Client: The target is a putative FdxN element excision controlling factor protein from Cyanobacteriota: MAELKDYRCLVEDLLRELHGYDHSSHSDVESQLVFDAEHNHYLLIDVGWEQKQFVYGTIVHIDIKDNKVWIQRNNTEINLAERLVEQGIPKQNIVLGLHSPFMRKASGYAVG

The starting design is a 79-residue minibinder: NREDRSPAEEAEVDRRSKMRRLKRDRKALKMYLGQDKSFLAGLDPGTAPEDRAELQMVIAQTAYDIVQVIKAEIAVAAQ

The predicted pose of the binder on its target:
């Protein structure tokens, strides 16, 4: 079973990969990685001005807590939970935090 | 880097960026819609009515959100 530091590395690597996909056509809207390893919060966000609109929003938000990886937000077409399983994180150590507790029960991942 | 191109060039860069984000949103919502519809189709007949209704409301909201994103994509494409 992987250590929590291994989970951190896997999550950071996944977010770096997603960030790399976002490198191309942004004008003043920037994709930013925000890693708070002290509290285990890992985010990919958009921030910046686009014409007359301030863009600010979370693309991905993953936490590591209670020995599990919590997917709190995924505004991408990539199934992050499946990717983490492919990297070696057991399904019982992944929580779809973006789902209600009811919906988590049938997901095949951990409830909490 | 920021805004030191012609106004027309700047507008086109911004339009492409917004379109990319809208398409990303739509693809994510479609993935969730598909997952939730599959879950609804496989629900145990003994599932509490309020739990089934909650899932149906989530599905309806996701479908509505997809329509709003598509409308925004059409509006951006017409610029």
């Amino acid at each position: 079973m992987a250590e929590l530091k291994d989970y951190r590395c896997l999550v950071e690597d996944l977010l770096r990969e997603l960030h790399g996909y976002d490198h191309s056509s942004h004008s003043d809207v920037e994709s930013q990685l925000v890693f708070d390893a002290e509290h285990n919060h890992y985010l990919l966000i958009d921030v910046g001005w686009e014409q007359k609109q301030f863009v600010y929003g979370t693309i991905v938000h993953i936490d590591i807590k209670d020995n599990k990886v919590w997917i709190q937000r995924n505004n991408t077409e990539i199934n992050l939970a499946e990717r983490l399983v492919e990297q070696g994180i057991p399904k019982q150590n992944i929580v779809l935090g973006l789902h209600s507790p009811f919906m988590r029960k049938a997901s095949g991942y951990a409830v909490g | 880097n920021r805004e030191d191109r012609s106004p027309a060039e700047e507008a086109e860069v911004d339009r492409r960026s917004k379109m990319r984000r809208l398409k990303r949103d739509r693809k994510a919502l479609k993935m969730y819609l598909g997952q939730d519809k599959s879950f609804l189709a496989g629900l145990d007949p003994g599932t509490a009515p309020e739990d089934r209704a909650e899932l149906q409301m989530v599905i309806a909201q996701t479908a509505y959100d997809i329509v709003q994103v598509i409308k925004a994509e059409i509006a951006v494409a017409a610029q």

How does it sit?

Consultant: The structures and binding effects described here all come from computation rather than measurement. The binder's first helix supplies most of the interface. Its Arg20, Arg21 and Arg24 form salt bridges with target Asp22, Glu50 and Asp46, while its Ala28, Met31 and Tyr32 lie along target Asn74 to Asn79. Farther on, this helix, the following loop and the second helix meet a target helix bearing Phe102, Met103 and Ala106.

Client: What happens in the first round, with binder Phe39 to Leu?

Consultant: Phe39, in the first helix, rests against target Phe102, Met103 and Ala106. The calculation strongly favors the mutation, and it enters the running best. Leu39 keeps only the Ala106 contact, but binder Leu43 now reaches target Phe102. The smaller side chain may let the neighboring loop settle closer.

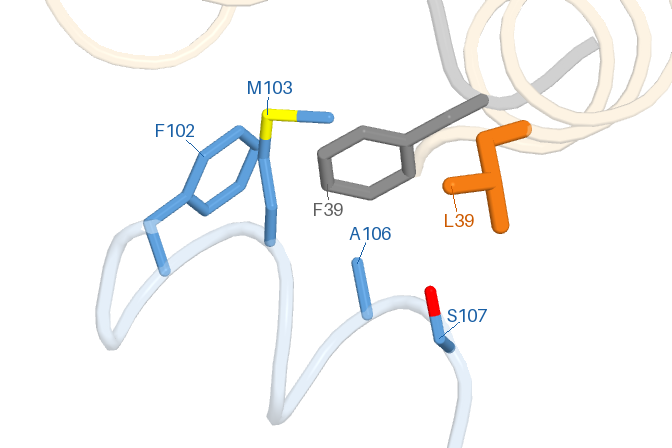
Binder Phe39 to Leu, with the old side chain gray, the new one orange, and target Phe102, Met103, Ala106 and Ser107 blue. Only one of the repeated predictions is pictured each time, with dashes for its possible hydrogen bonds; the discussion ignores those that don't recur across predictions.

Client: And Lys27 to His with Leu43 to Ser?

Consultant: Lys27 forms a salt bridge with target Glu77, and Leu43 touches target Phe102. The modelled interaction gets much weaker, so neither mutation is kept. His27 meets Glu77 without the bridge, and Ser43 has no lasting contact. Lost charge pairing, lost hydrophobic packing or both could be responsible.

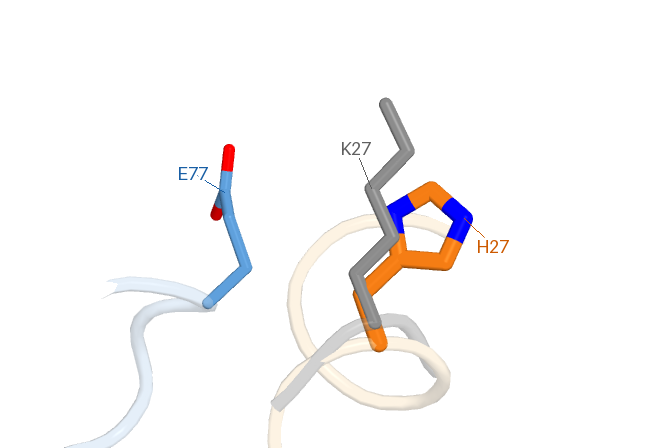
Binder Lys27 to His beside target Glu77.

Client: What about Asp25 to Thr and Asp36 to Tyr, in the first helix?

Consultant: Asp25 hydrogen-bonds to target Asn75, while Asp36 only grazes target Met103. This pair is favored by the calculation and carried forward. Thr25 retains the bond and adds packing on Asn75. Tyr36 lies against target His99 and Met103, and binder Tyr32 also gains contact with His99. A ring probably suits that patch better than a carboxylate, though either mutation could contribute.

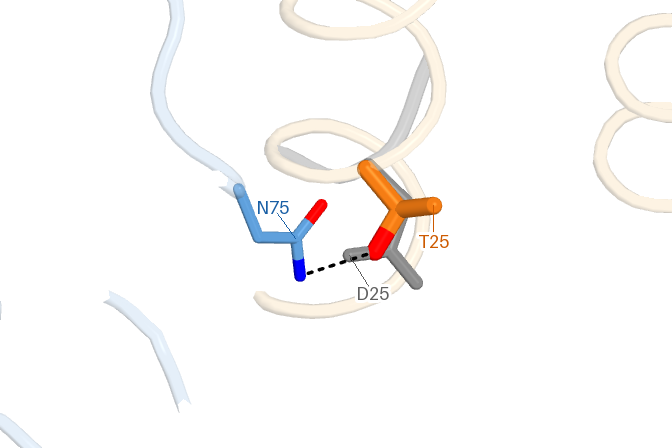
Binder Asp25 to Thr beside target Asn75.

Client: How about Glu10 to Gln with Gln35 to Leu?

Consultant: Glu10 has no stable partner, and Gln35 brushes target Asn79. The modelled interaction gets stronger, and both join the running best. Gln10 hydrogen-bonds to target Asp28, which also gains a salt bridge from binder Arg5. Leu35 still only skims Asn79. Removing a negative charge near Asp28 plausibly helps, but its effect isn't isolated.

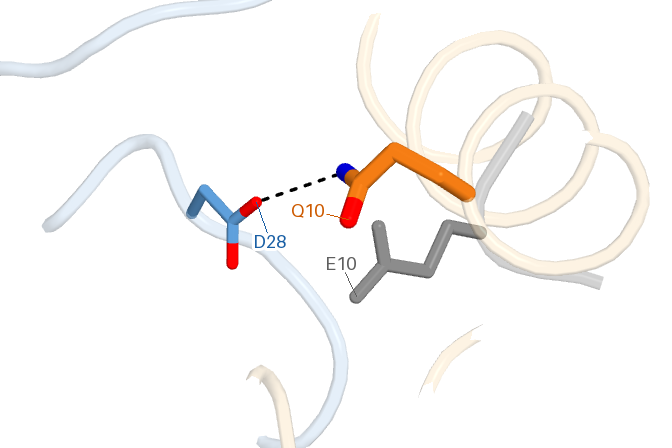
Binder Glu10 to Gln beside target Asp28.

Client: What comes of Tyr36 to Met and Asp51 to Ile?

Consultant: Tyr36 covers target His99 and Met103, and Asp51, in the second helix, touches target Phe102. The calculation strongly disfavors the pair, which is dropped. Neither new side chain holds a contact, and binder Tyr32 loses target Asn74 and Leu98, suggesting that the disruption spreads beyond the mutated sites.

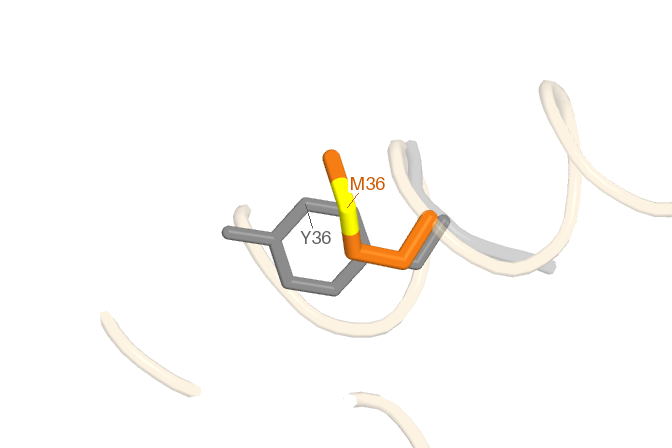
Binder Tyr36 to Met, with the old binder laid onto the new pose and no target residue near enough to draw.

Client: And Asp14 to Pro with Leu39 back to Phe?

Consultant: Asp14 lies against target Glu50 and Gln51 and hydrogen-bonds to the Gln51 backbone, though it sits near the like charge of target Asp28. Leu39 touches target Ala106. Here the modelled interaction weakens, so the running best stands. Pro14 retains only packing on Gln51, Phe39 meets target Ser107, and binder Arg2, Arg5 and Gln10 lose Asp28. Proline may distort the helix, and the first round also casts suspicion on Phe39.

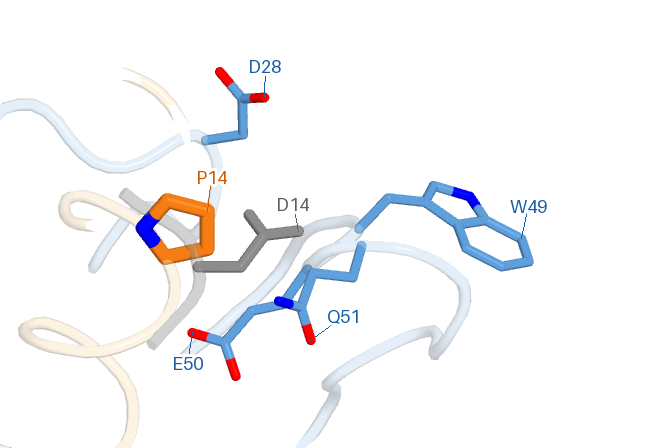
Binder Asp14 to Pro among target Asp28, Trp49, Glu50 and Gln51.

Client: What does Tyr32 to His do alone?

Consultant: Tyr32 hydrogen-bonds to target Asn74 and nestles against Asn74, Leu98 and His99. The calculation is about indifferent, and Tyr32 stays. His32 touches Asn74 and bonds to its backbone, so the reach to Leu98 and His99 seems dispensable.

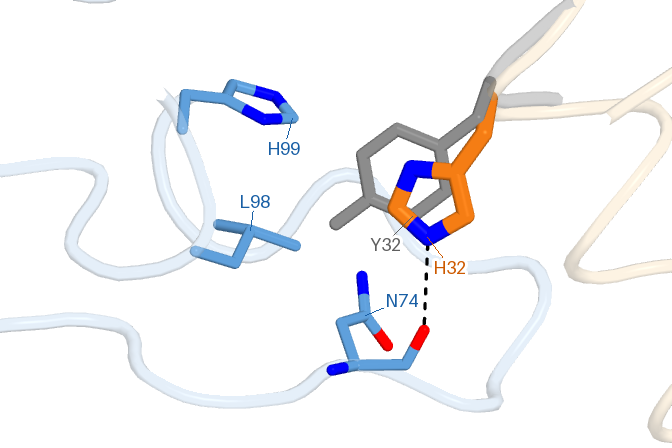
Binder Tyr32 to His near target Asn74, Leu98 and His99.

Client: Suppose Tyr32 to His comes with Asn1 to Ser?

Consultant: Tyr32 has those same partners, while Asn1, at the binder's tip, has no steady one. The modelled interaction is essentially unchanged, and neither is adopted. His32 again bonds to the target Asn74 backbone. Ser1 stays unengaged, which probably explains why it matters little.

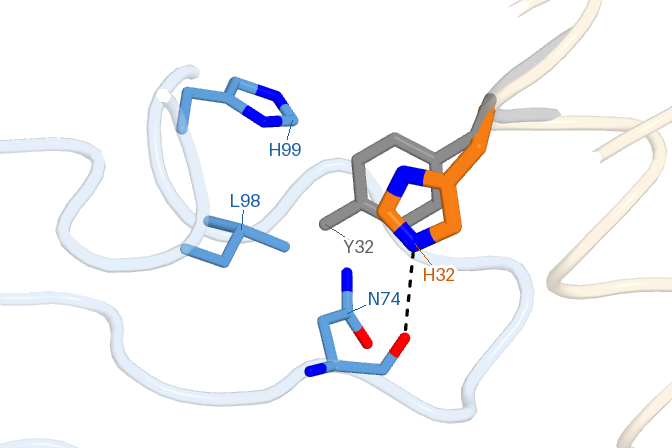
Target Asn74, Leu98 and His99 around binder Tyr32 to His.

Client: And Tyr32 to His with Leu43 to Trp?

Consultant: Tyr32 sits at target Asn74, Leu98 and His99, and Leu43 at target Phe102. This combination is disfavored by the calculation and set aside. His32 behaves as before, and Trp43 still meets Phe102. Since His32 alone is neutral, tryptophan is the likely cause. Its bulk may fit poorly, but the contacts don't show why.

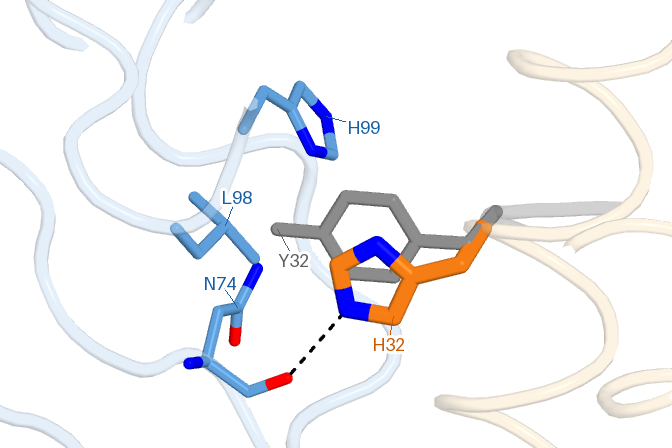
Binder Tyr32 to His, shown with target Asn74, Leu98 and His99.

Client: In the second helix, what about Asp51 to Asn and Ala75 to Pro?

Consultant: Asp51 leans on target Phe102, and Ala75 makes no lasting contact. The calculation shows no real preference, so the running best is unchanged. Asn51 still meets Phe102 and Pro75 remains unengaged, suggesting that position 51 doesn't need its charge.

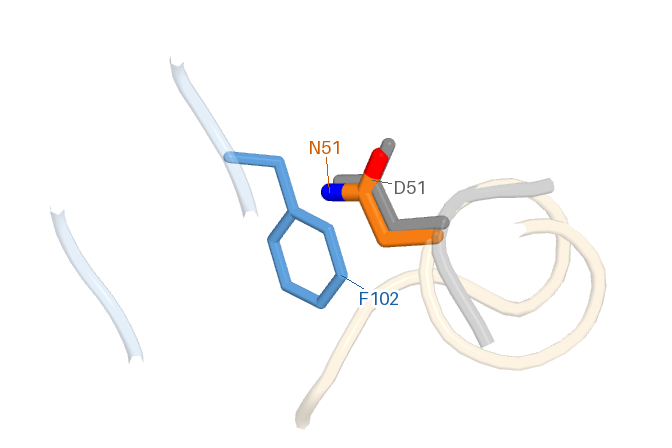
Binder Asp51 to Asn beside target Phe102.

Client: How do Val13 to Phe and Asp14 to Pro fare?

Consultant: Val13 grazes target His26 and Ser27, while Asp14 engages target Glu50 and Gln51. The modelled interaction gets weaker, and both are dropped. Phe13 rests on His26, but Pro14 keeps only its Gln51 packing. Binder Arg2, Arg5 and Gln10 again lose target Asp28. That repetition points toward proline without clearing Phe13.

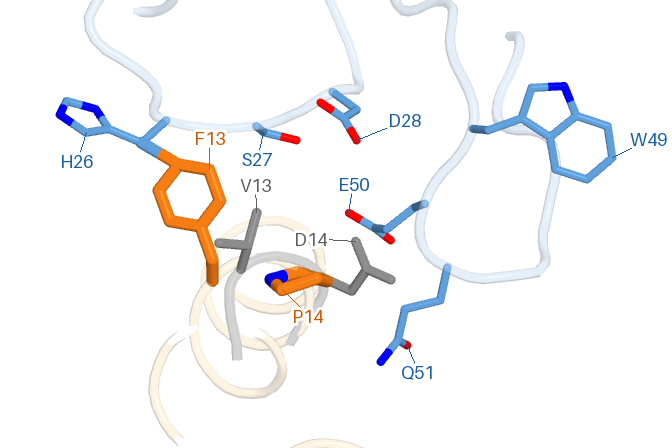
Binder Val13 to Phe and Asp14 to Pro, with target His26, Ser27, Asp28, Trp49, Glu50 and Gln51.

Client: What about Gln10 to Tyr with Glu54 to Leu?

Consultant: Gln10 hydrogen-bonds to target Asp28, and Glu54, in the second helix, to target Ser100. The calculation disfavors this pair, so it isn't kept. Tyr10 finds no steady partner, and Leu54 hardly reaches Ser100. Either lost hydrogen bond could account for the decline.

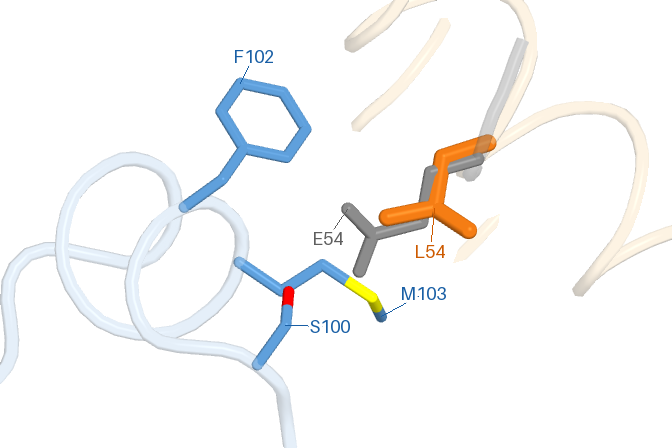
Binder Glu54 to Leu near target Ser100, Phe102 and Met103.

Client: And Arg24 to Asn with Tyr36 to Ser?

Consultant: Arg24 bridges to target Asp22 and Asp46 and lies on Ile59, while Tyr36 covers target His99 and Met103. The modelled interaction becomes far weaker, and the running best stands. Asn24 merely brushes target Asn75, as Ser36 does Met103. Both replacements seem too short to do the old jobs, though their effects can't be separated.

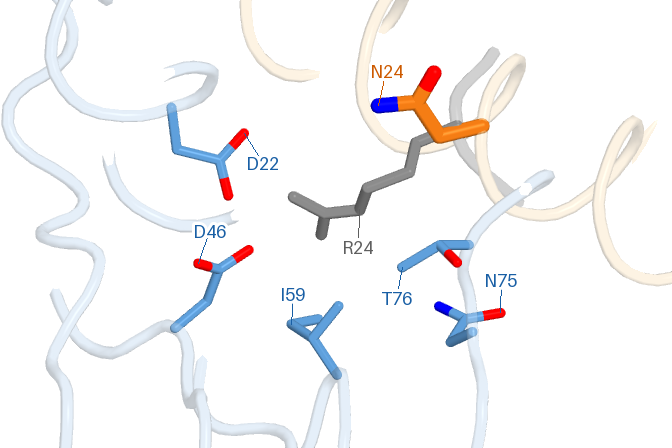
Binder Arg24 to Asn with target Asp22, Asp46, Ile59, Asn75 and Thr76.

Client: What happens with Asp14 to Asn and Leu39 to Phe?

Consultant: Asp14 holds target Glu50 and Gln51, close to Asp28, and Leu39 meets target Ala106. The pair is disfavored by the calculation and left out. Asn14 switches to hydrogen bonding with Asp28, which loses its salt bridge to binder Arg5 and its bond to binder Gln10. Phe39 again touches target Ser107. Any relief of charge repulsion may be outweighed by that rearrangement or by the phenylalanine.

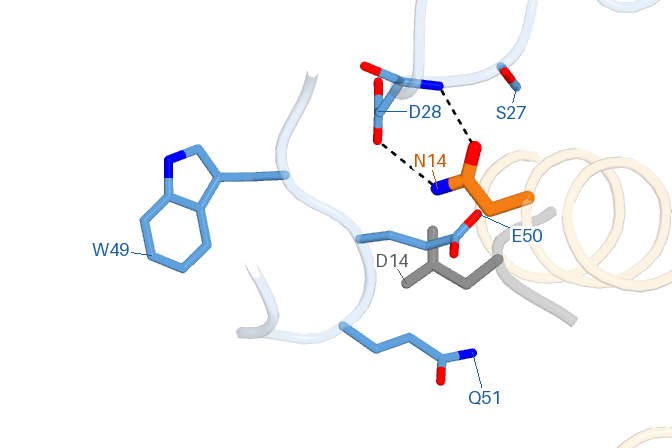
Binder Asp14 to Asn among target Ser27, Asp28, Trp49, Glu50 and Gln51.

Client: How about Lys18 to Leu with Tyr32 to His?

Consultant: Lys18 touches target Glu50 and makes a backbone hydrogen bond to it, while Tyr32 meets target Asn74, Leu98 and His99. The modelled interaction stays about level, and neither is carried forward. Leu18 preserves the Glu50 contacts and His32 bonds to the Asn74 backbone, so the lysine's charge appears unnecessary.

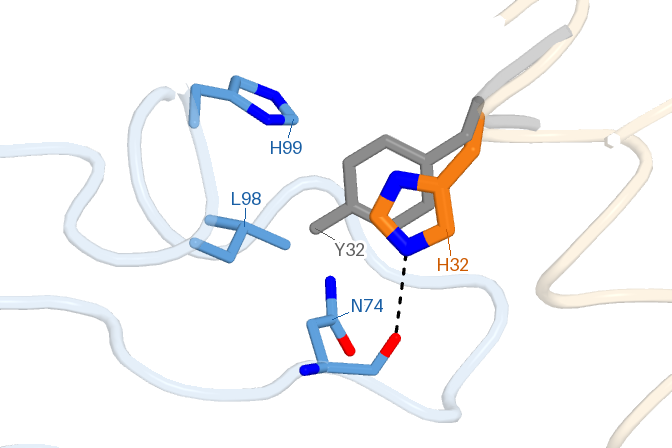
Binder Tyr32 to His beside target Asn74, Leu98 and His99.

Client: And Leu35 to Thr with Leu55 to Asn?

Consultant: Leu35 skims target Asn79, and Leu55, in the second helix, skims target Phe102 and Met103. The calculation strongly disfavors the pair, and it is dropped. The variant can't be placed reliably on the target, so contacts don't explain the result. These leucines may support the binder's own fold.

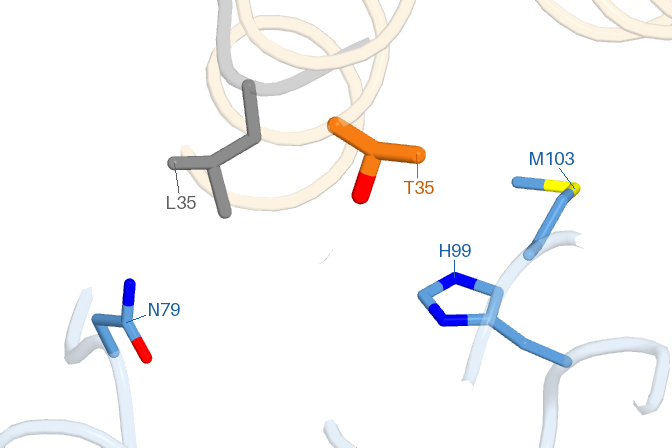
Binder Leu35 to Thr, with the variant laid onto the earlier design's pose near target Asn79, His99 and Met103.

Client: Which design comes out best overall?

Consultant: The one from the fourth round, which the calculation strongly favors over the start. It carries Gln10, Thr25, Leu35, Tyr36 and Leu39: NREDRSPAEQAEVDRRSKMRRLKRTRKALKMYLGLYKSLLAGLDPGTAPEDRAELQMVIAQTAYDIVQVIKAEIAVAAQ

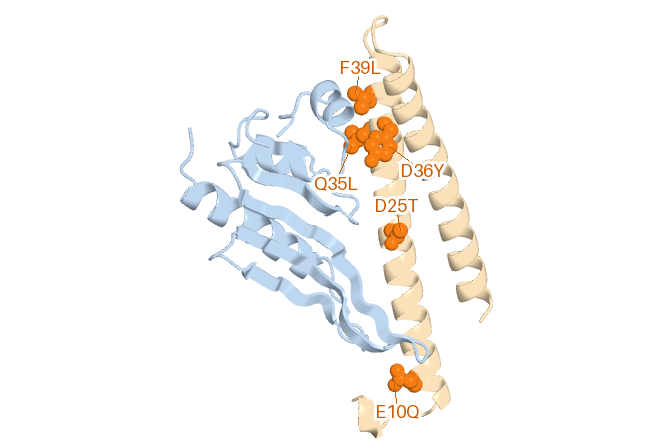
The whole final complex, with the target pale blue, the binder pale orange and side chains that differ from the start as orange spheres.

Client: So what does this target want from a binder?

Consultant: The predictions favor arginines at binder positions 20, 21 and 24 facing target Asp22, Glu50 and Asp46, with binder Arg2, Arg5 and a neutral Gln10 around target Asp28. The preferred design also has hydrogen-bonding side chains at 25, 32 and 54, for target Asn75, Asn74 and Ser100. Against target His99 to Ala106, the predictions favor tyrosine at 36 and leucines at 39 and 43. They tolerate histidine at 32, leucine at 18 and asparagine at 51.

They argue against proline at 14, phenylalanine at 39, serine or tryptophan at 43, shortening Arg24, removing the ring at 36, and making both 35 and 55 polar. Most of those warnings rest on paired mutations, so the firmest is the one against phenylalanine at 39.